The target was a TIR domain-containing protein from Pseudomonas.

Target sequence: MRNPARQPYLPGMATKEFIEQISAVFIFTVNYSPVLEVRMRNGDVFEEAGSWDHVSTVHKDLLRCSSLVLILPRTRLAVNPADIESLTLELAGGLPVLVVAMAADARYRVRADYEPEGAKGVYHSMGALLEALQ

Starting minibinder sequence: SRRRLRALLREYYRALRRAVRRGDEREVDRVLRRYSRRARREFGRRLFLQGLMAMILLYYALKFDPDFDDEDAEEILEEID

The two are predicted to dock like this:
């Protein structure tokens, strides 16, 4: 076995079927180690842990091979725009939050922070969604 | 239409301004939810997203810019395109 722990998602897939079934991807940490999570429309969850270089590479490869749109850069959250059911605004902690509602009741919250990067991040996320949804 | 979006955003701004002046965060939340949902129902994706961007900008200006007034708000609304 050449690499028994991990493989990229790309080899051997039914290309459209696999890619079209991804609802969201993001990176989070467990005890300071990164984990890539891939959520499928059917509720399946795949997780891949490793070095930051490895996890970031898999994340970039998934975005390259898909129509996923990055909407929260800090956690590398990217969503399938075809799976978006609604966008709404709410208030949380005195700040606007963009709520991205996906199929199957999945919801992601993007804060519209007054920190320059936060507010800029929400505007960039909206611009990316506008391009993808045209 | 852009005219209809501006009309909706003027209603939003007036309701938002009232809630912000009262310090009523629950009402701000209700205004944000109500108007973003209305915009989603009433407009195509491009105008809707432009409306959301304007709603966020108007909230930040009202909340954090002490010199922001209704003429400044109207300038923002007229620049929606």
């Amino acid at each position: 076995m050449r690499n028994p722990a991990r493989q990229p998602y790309l080899p051997g897939m039914a290309t459209k079927e696999f890619i079209e079934q991804i609802s969201a991807v993001f990176i989070f940490t467990v005890n300071y180690s990164p984990v890539l999570e891939v959520r499928m429309r059917n509720g399946d969850v795949f997780e891949e842990a490793g070095s930051w270089d490895h996890v970031s590479t898999v994340h970039k490869d998934l975005l390259r091979c898909s129509s996923l749109v990055l909407i929260l850069p800090r956690t590398r959250l990217a969503v399938n725009p075809a799976d978006i059911e609604s966008l709404t605004l709410e208030l949380a902690g005195g700040l606007p939050v963009l709520v991205v509602a996906m199929a199957a009741d999945a919801r992601y919250r993007v804060r519209a922070d007054y920190e320059p990067e936060g507010a800029k991040g929400v505007y960039h996320s909206m611009g990316a969604l506008l391009e993808a949804l045209q | 239409s852009r005219r209809r979006l501006r009309a909706l955003l003027r209603e939003y701004y007036r309701a938002l301004r009232r809630a912000v002046r009262r310090g009523d965060e629950r009402e701000v939340d209700r205004v944000l939810r109500r108007y973003s949902r209305r915009a989603r129902r009433e407009f195509g994706r491009r105008l809707f997203l432009q409306g959301l961007m304007a709603m966020i900008l108007l909230y930040y200006a009202l909340k954090f810019d002490p010199d922001f007034d209704d003429e400044d708000a109207e300038e923002i609304l007229e620049e929606i395109d």

All structures and effects described here were computed, and none was confirmed by experiment.

## Design 1

The starting binder received p.Arg45Val and p.Tyr60Trp in helix 4. Arg45 had hydrogen-bonded to the backbone of target Leu133, while Tyr60 lay against target Pro96, Ala112 and Ala119. Predicted affinity fell sharply, and the start remained the current lead. No reliable binding mode emerged, leaving the cause unresolved.

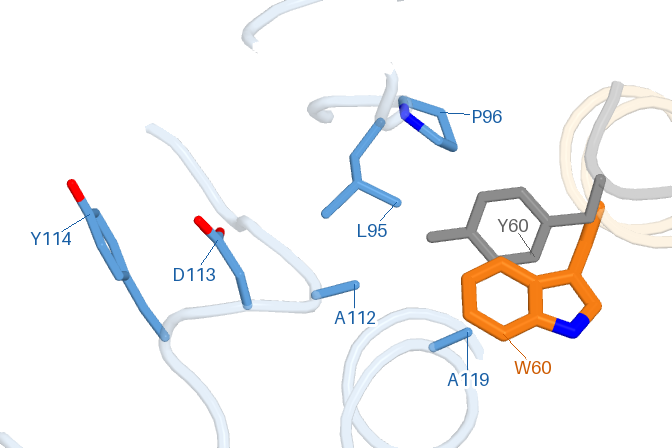
Substitution p.Tyr60Trp, with the old side chain in gray, the new in orange, and target residues including Pro96, Ala112 and Ala119 in blue. Here and below, any dashes link polar atoms that lie close in one sampled model; the text follows the consensus of the predictions, so the two can differ.

## Design 2

Substitutions p.Asp29Asn and p.Phe64Tyr altered a helix 2 aspartate, hydrogen-bonded to the backbone of target Leu91, and a helix 4 ring touching target Tyr114. Although conservative, they were predicted to weaken binding greatly. The complex was too uncertain to show why.

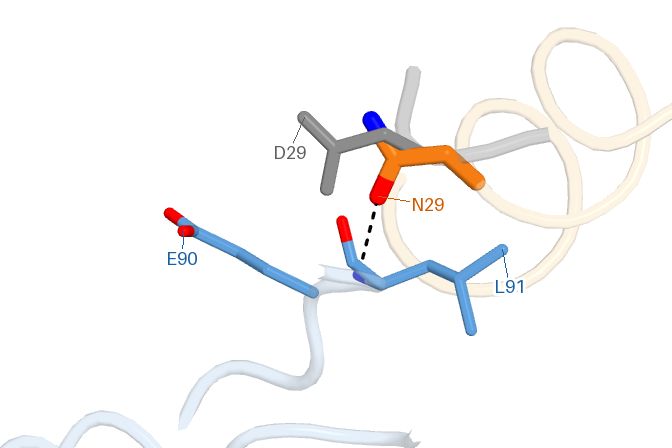
Substitution p.Asp29Asn beside target Glu90 and Leu91.

## Design 3

Here p.Arg33Ala removed a helix 2 salt bridge to target Glu90, and p.Tyr60Val replaced the ring beside target Pro96. The pair was predicted to be severely damaging. The binder could not be placed reliably, perhaps because both side chains had lost reach.

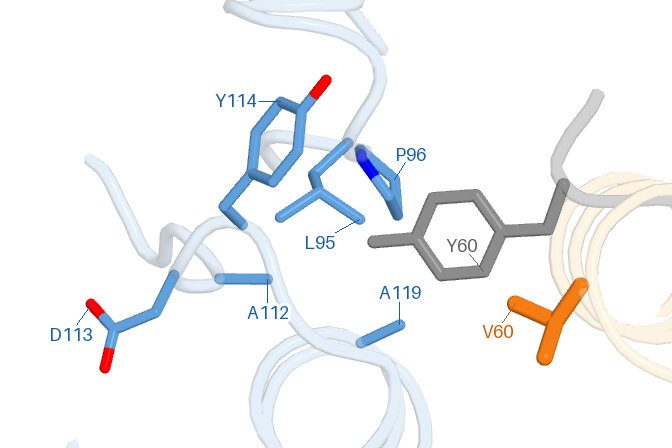
Substitution p.Tyr60Val near target Pro96, Ala112 and Ala119.

## Design 4

This design combined p.Asp29Met, at the hydrogen bond to target Leu91, with p.Ile56Tyr, at a helix 4 contact with target Leu89 and Met126. Predicted affinity dropped steeply, and no dependable complex resulted. Methionine's inability to reproduce aspartate's hydrogen bonding may have contributed.

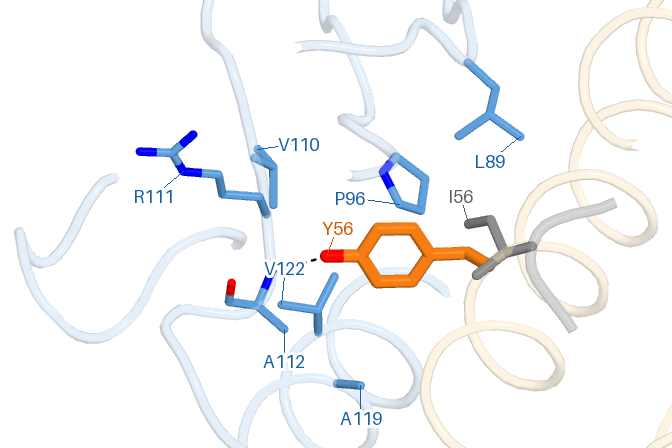
Substitution p.Ile56Tyr among target Leu89, Pro96 and Val122.

## Design 5

In helix 2, p.Asp29Val and p.Leu32Val changed neighbors of target Leu91; Leu32 had also touched target Leu89 and Glu90. Binding was predicted to weaken greatly. The new contacts were uncertain, but valine's low helix propensity offered one possible explanation.

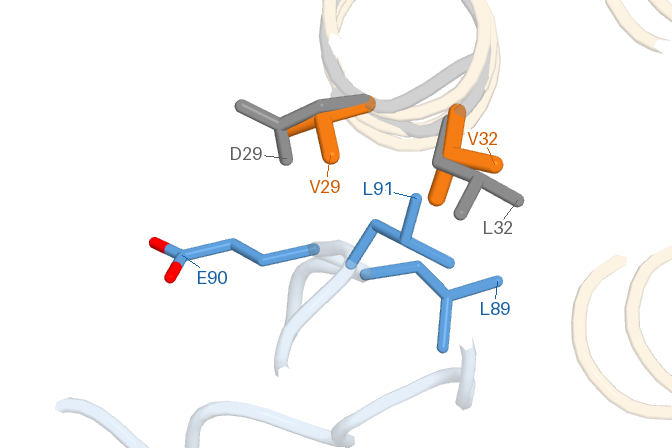
Substitutions p.Leu32Val and p.Asp29Val, overlaid on the earlier pose beside target Leu89, Glu90 and Leu91.

## Design 6

Substitution p.Leu32Phe enlarged a side chain lying along target Leu89 to Leu91, while p.Met53Leu altered a helix 4 contact with target Tyr123 and Met126. A large fall in predicted affinity followed, without a credible binding mode. Both positions stayed hydrophobic, suggesting that shape mattered.

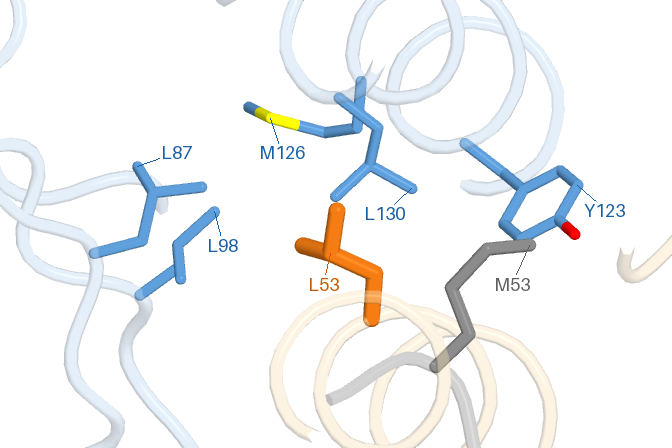
Substitution p.Met53Leu near target Tyr123, Met126 and Leu130.

## Design 7

The binder arginines contacting target Glu90 and Leu133 were replaced through p.Arg33Trp and p.Arg45Val, respectively. This was predicted to be highly damaging. No placement was trustworthy, although loss of the salt bridge was a plausible factor.

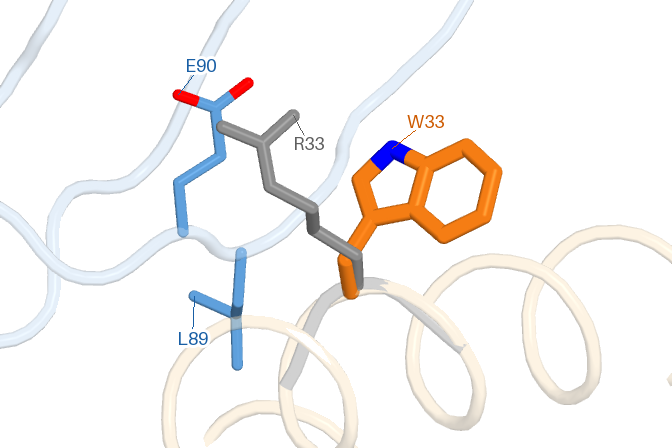
Substitution p.Arg33Trp, overlaid on the earlier pose beside target Leu89 and Glu90.

## Design 8

Substitution p.Arg45Glu reversed the charge next to target Leu133, and p.Tyr60Phe removed the hydroxyl from the ring against target Pro96. Predicted affinity fell far below that of the current lead. The interface was unresolved; glutamate's inability to donate arginine's hydrogen bond may have mattered.

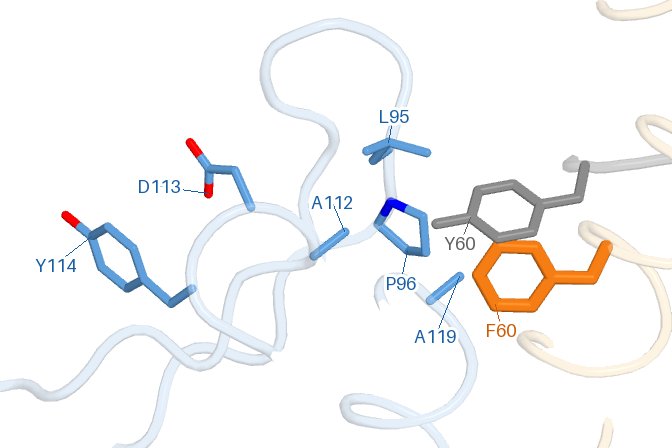
Substitution p.Tyr60Phe near target Pro96, Ala112 and Ala119.

## Design 9

Adjacent substitutions p.Leu32Gln and p.Arg33Tyr changed residues that both contacted target Leu89 and Glu90. They were predicted to weaken binding severely. The binder had no well-defined position, possibly because a hydrophobic contact and a charge pair were removed together.

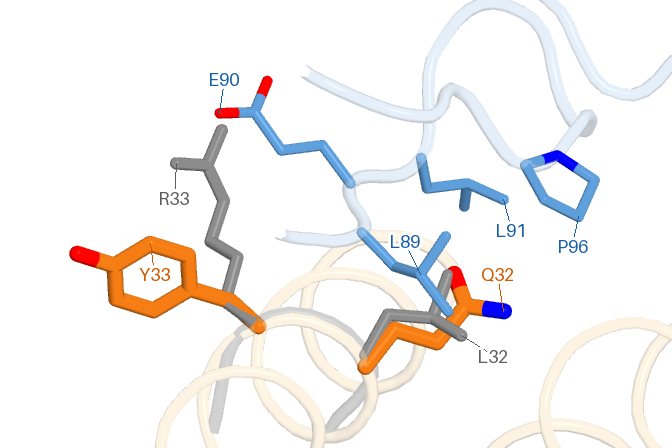
Substitutions p.Leu32Gln and p.Arg33Tyr, overlaid on the earlier pose along target Leu89, Glu90 and Leu91.

## Design 10

Substitutions p.Tyr60Arg and p.Phe64Asp put charged residues in place of the rings touching target Pro96 and Tyr114, respectively. Predicted affinity rose, and this design became the current lead. Arg60 only grazed target Asp113 and Tyr114, Asp64 made no persistent contact, and binder Arg45 lost its hydrogen bond to target Leu133. These contacts did not explain the gain.

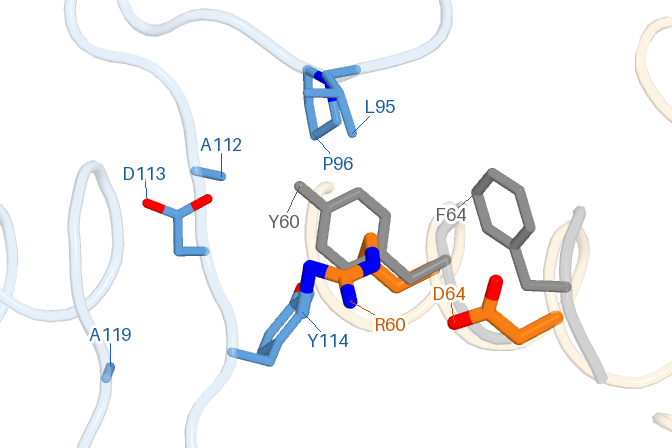
Substitutions p.Tyr60Arg and p.Phe64Asp near target Pro96, Asp113 and Tyr114.

## Design 11

Substitution p.Arg37Leu changed a loop residue that brushed target Thr88, and p.Phe48Ile replaced a helix 4 ring resting on target Leu87. The combination was predicted to be very damaging. No reliable complex was obtained; isoleucine may have covered that leucine less well than an aromatic ring.

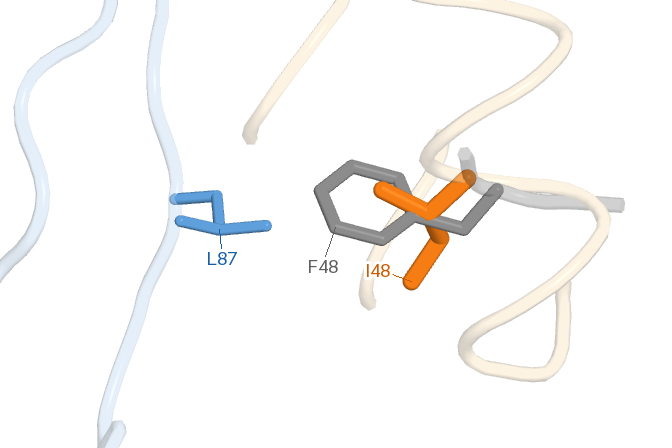
Substitution p.Phe48Ile, overlaid on the earlier pose beside target Leu87.

## Design 12

Here p.Asp29Ser shortened the hydrogen-bonding partner of target Leu91, and p.Ile56Gln altered the contact with target Leu89 and Met126. Predicted affinity fell sharply. The binding mode was uncertain, but a polar amide would probably suit that hydrophobic patch poorly.

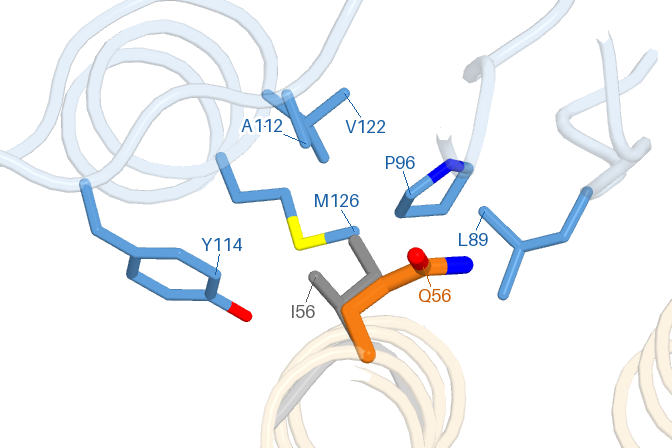
Substitution p.Ile56Gln, overlaid on the earlier pose among target Leu89, Pro96 and Met126.

## Design 13

Tryptophans entered through p.Arg40Trp, at a helix 3 contact with target Ser86, and p.Phe48Trp, against target Leu87. The pair was predicted to strengthen binding and was carried forward. Trp40 met target Ile84, Leu87 and Leu133, while Trp48 hydrogen-bonded to the backbone of target Leu87. Broader nonpolar coverage and the indole's hydrogen-bond donor could each have helped.

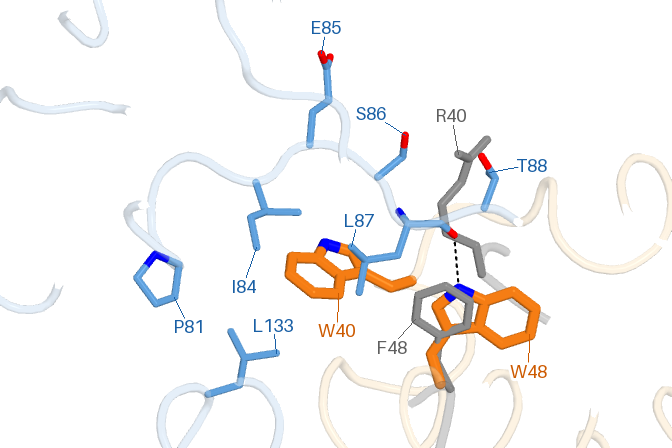
Substitutions p.Arg40Trp and p.Phe48Trp near target Ile84, Ser86, Leu87 and Leu133.

## Design 14

Substitution p.Ile56Phe enlarged a residue then touching target Leu89, Pro96, Ala112 and Met126, while p.Arg60Tyr restored tyrosine where arginine had met target Tyr114. This was predicted to be advantageous, and both entered the current lead.

Phe56 contacted target Pro96, Ala119, Val122, Tyr123 and Met126, and Tyr60 lay against target Pro96 and Ala119. Binder Arg46 and Met53 gained contacts with target Leu133 and Gly127, respectively. The rings probably filled the space between the target's strand and helix more completely.

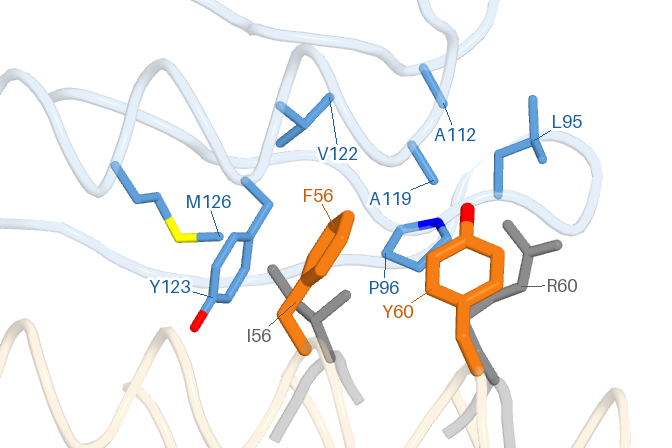
Substitutions p.Ile56Phe and p.Arg60Tyr among target Pro96, Ala119, Val122, Tyr123 and Met126.

## Design 15

Helix 4 received p.Arg46Ser and p.Leu57Val. Arg46 had hydrogen-bonded to the backbones of target Leu130 and Leu133, and Leu57 had touched target Tyr123. The substitutions were predicted to be tolerated, with essentially no change, and were not retained. Val57 kept its contact, whereas Ser46 merely brushed target Leu130 and Gln134, suggesting that the arginine's hydrogen bonds were dispensable.

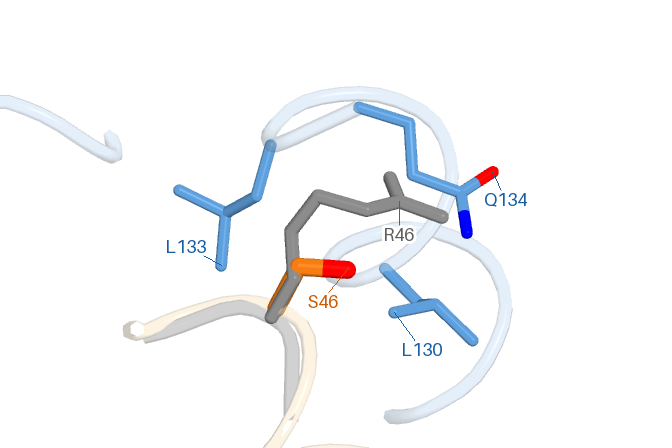
Substitution p.Arg46Ser beside target Leu130, Leu133 and Gln134.

## Design 16

Substitutions p.Phe56Ile and p.Asp64Phe restored starting residues. Phe56 had bridged target Pro96 and the helix bearing Tyr123, while Asp64 had no stable partner. Predicted affinity fell. Ile56 reached only target Leu89 and Met126, Phe64 found no lasting contact, and binder Arg46 no longer rested against target Leu133. Reduced filling at position 56 was a likely contributor.

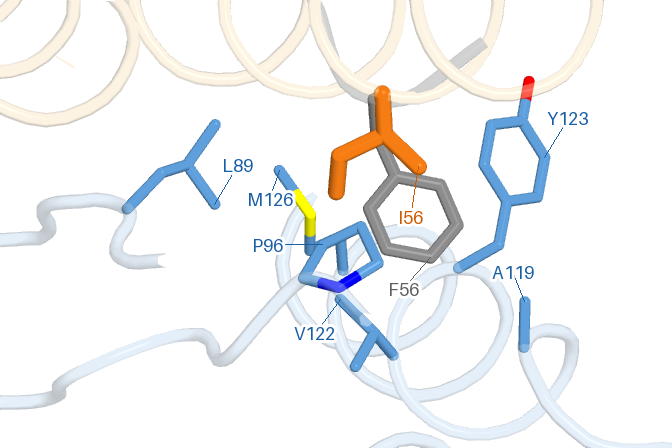
Substitution p.Phe56Ile among target Leu89, Pro96, Tyr123 and Met126.

## Design 17

Substitution p.Asp29Glu lengthened the hydrogen-bonding partner of target Leu91, and p.Phe56Ile removed the ring beside target Val122 and Tyr123. Binding was predicted to weaken greatly. Glu29 lost the hydrogen bond and approached target Glu90, while Ile56 touched only target Leu89, Pro96 and Met126. Binder Glu25 and Arg46 also lost contacts. Repulsion between the glutamates may have compounded poorer filling.

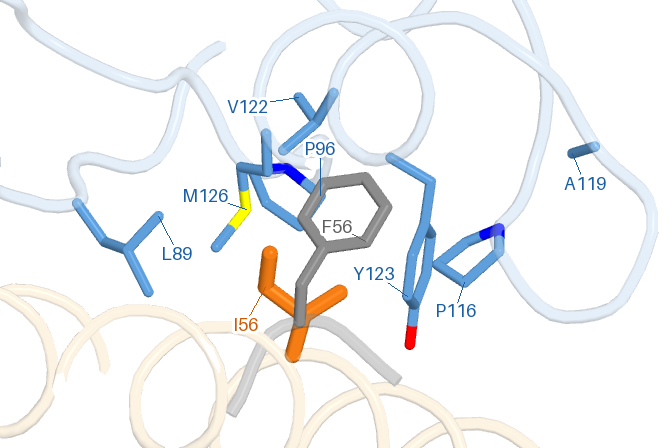
Substitution p.Phe56Ile near target Leu89, Pro96, Val122 and Met126.

## Design 18

This design paired p.Met53Glu with p.Leu57Val. Both original residues had touched target Tyr123, and Met53 also met target Met126 and Gly127. The pair was predicted to be damaging. Glu53 retained only target Met126, Val57 kept its contact, and binder Arg46 lost interactions with target Leu130 and Leu133. Because Val57 had appeared in a tolerated pair, charge at position 53 was the likelier cause.

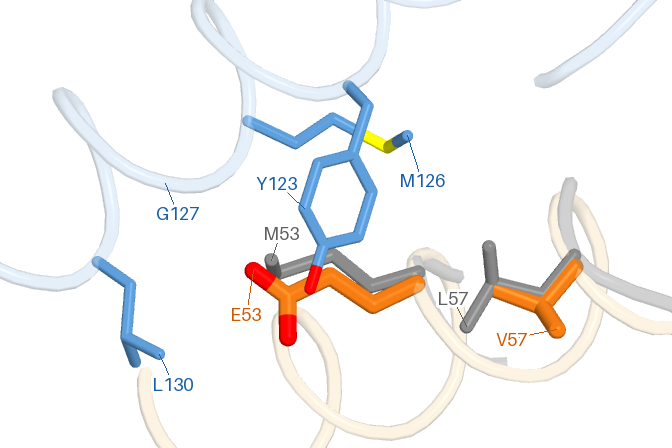
Substitutions p.Met53Glu and p.Leu57Val beside target Tyr123, Met126 and Gly127.

## Design 19

Substitution p.Arg46Glu reversed the charge beside target Leu130, Leu133 and Gln134, and p.Leu49Lys replaced a helix 4 leucine against target Met126, Leu129 and Leu130. Predicted affinity dropped steeply. Glu46 only skimmed target Gln134, and Lys49 kept only target Leu130. Binder Trp48 and Leu52 gained contacts, but Arg45 and Gln50 lost others. Lysine probably suited the nonpolar surface poorly, and glutamate may have been unfavorable near the backbone carbonyls.

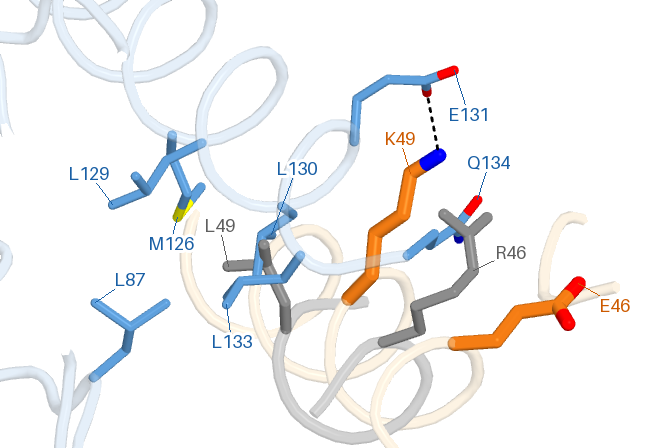
Substitutions p.Leu49Lys and p.Arg46Glu near target Met126, Leu129, Leu130 and Gln134.

## Features favored by the predictions

Design 14 was the best overall, with a confidently modelled interface and far higher predicted affinity than the start. It carried p.Arg40Trp, p.Phe48Trp, p.Ile56Phe and p.Phe64Asp.

Final sequence: SRRRLRALLREYYRALRRAVRRGDEREVDRVLRRYSRRAWREFGRRLWLQGLMAMFLLYYALKDDPDFDDEDAEEILEEID

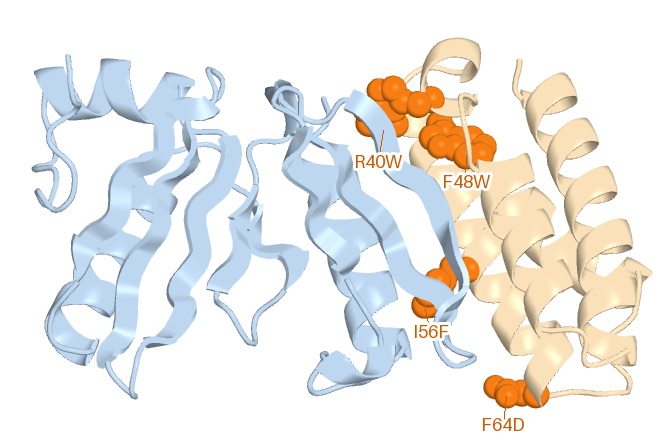
The final complex, with the target in pale blue, the binder in pale orange and side chains differing from the start as orange spheres.

Because substitutions came in pairs, preferences at single positions remained inferences. Along target Ile84 to Leu91, the predictions favored binder Asp29 for backbone hydrogen bonding, Leu32 for hydrophobic contact, Arg33 for pairing with target Glu90, and tryptophans at positions 40 and 48. Binder Ser36 and Tyr59 also hydrogen-bonded to the target backbone but were never varied.

Against target Pro96 and the helical surface from Ala119 to Leu130, the predictions favored nonpolar binder residues Leu49 and Met53, followed by aromatic Phe56 and Tyr60. Binder positions 46 and 57 accepted smaller side chains, and position 64 needed no ring. Combinations to avoid were those that replaced binder Asp29, Leu32 or Arg33, put charge at 49 or 53, made 45 or 46 acidic, or removed the ring at 48 or 56.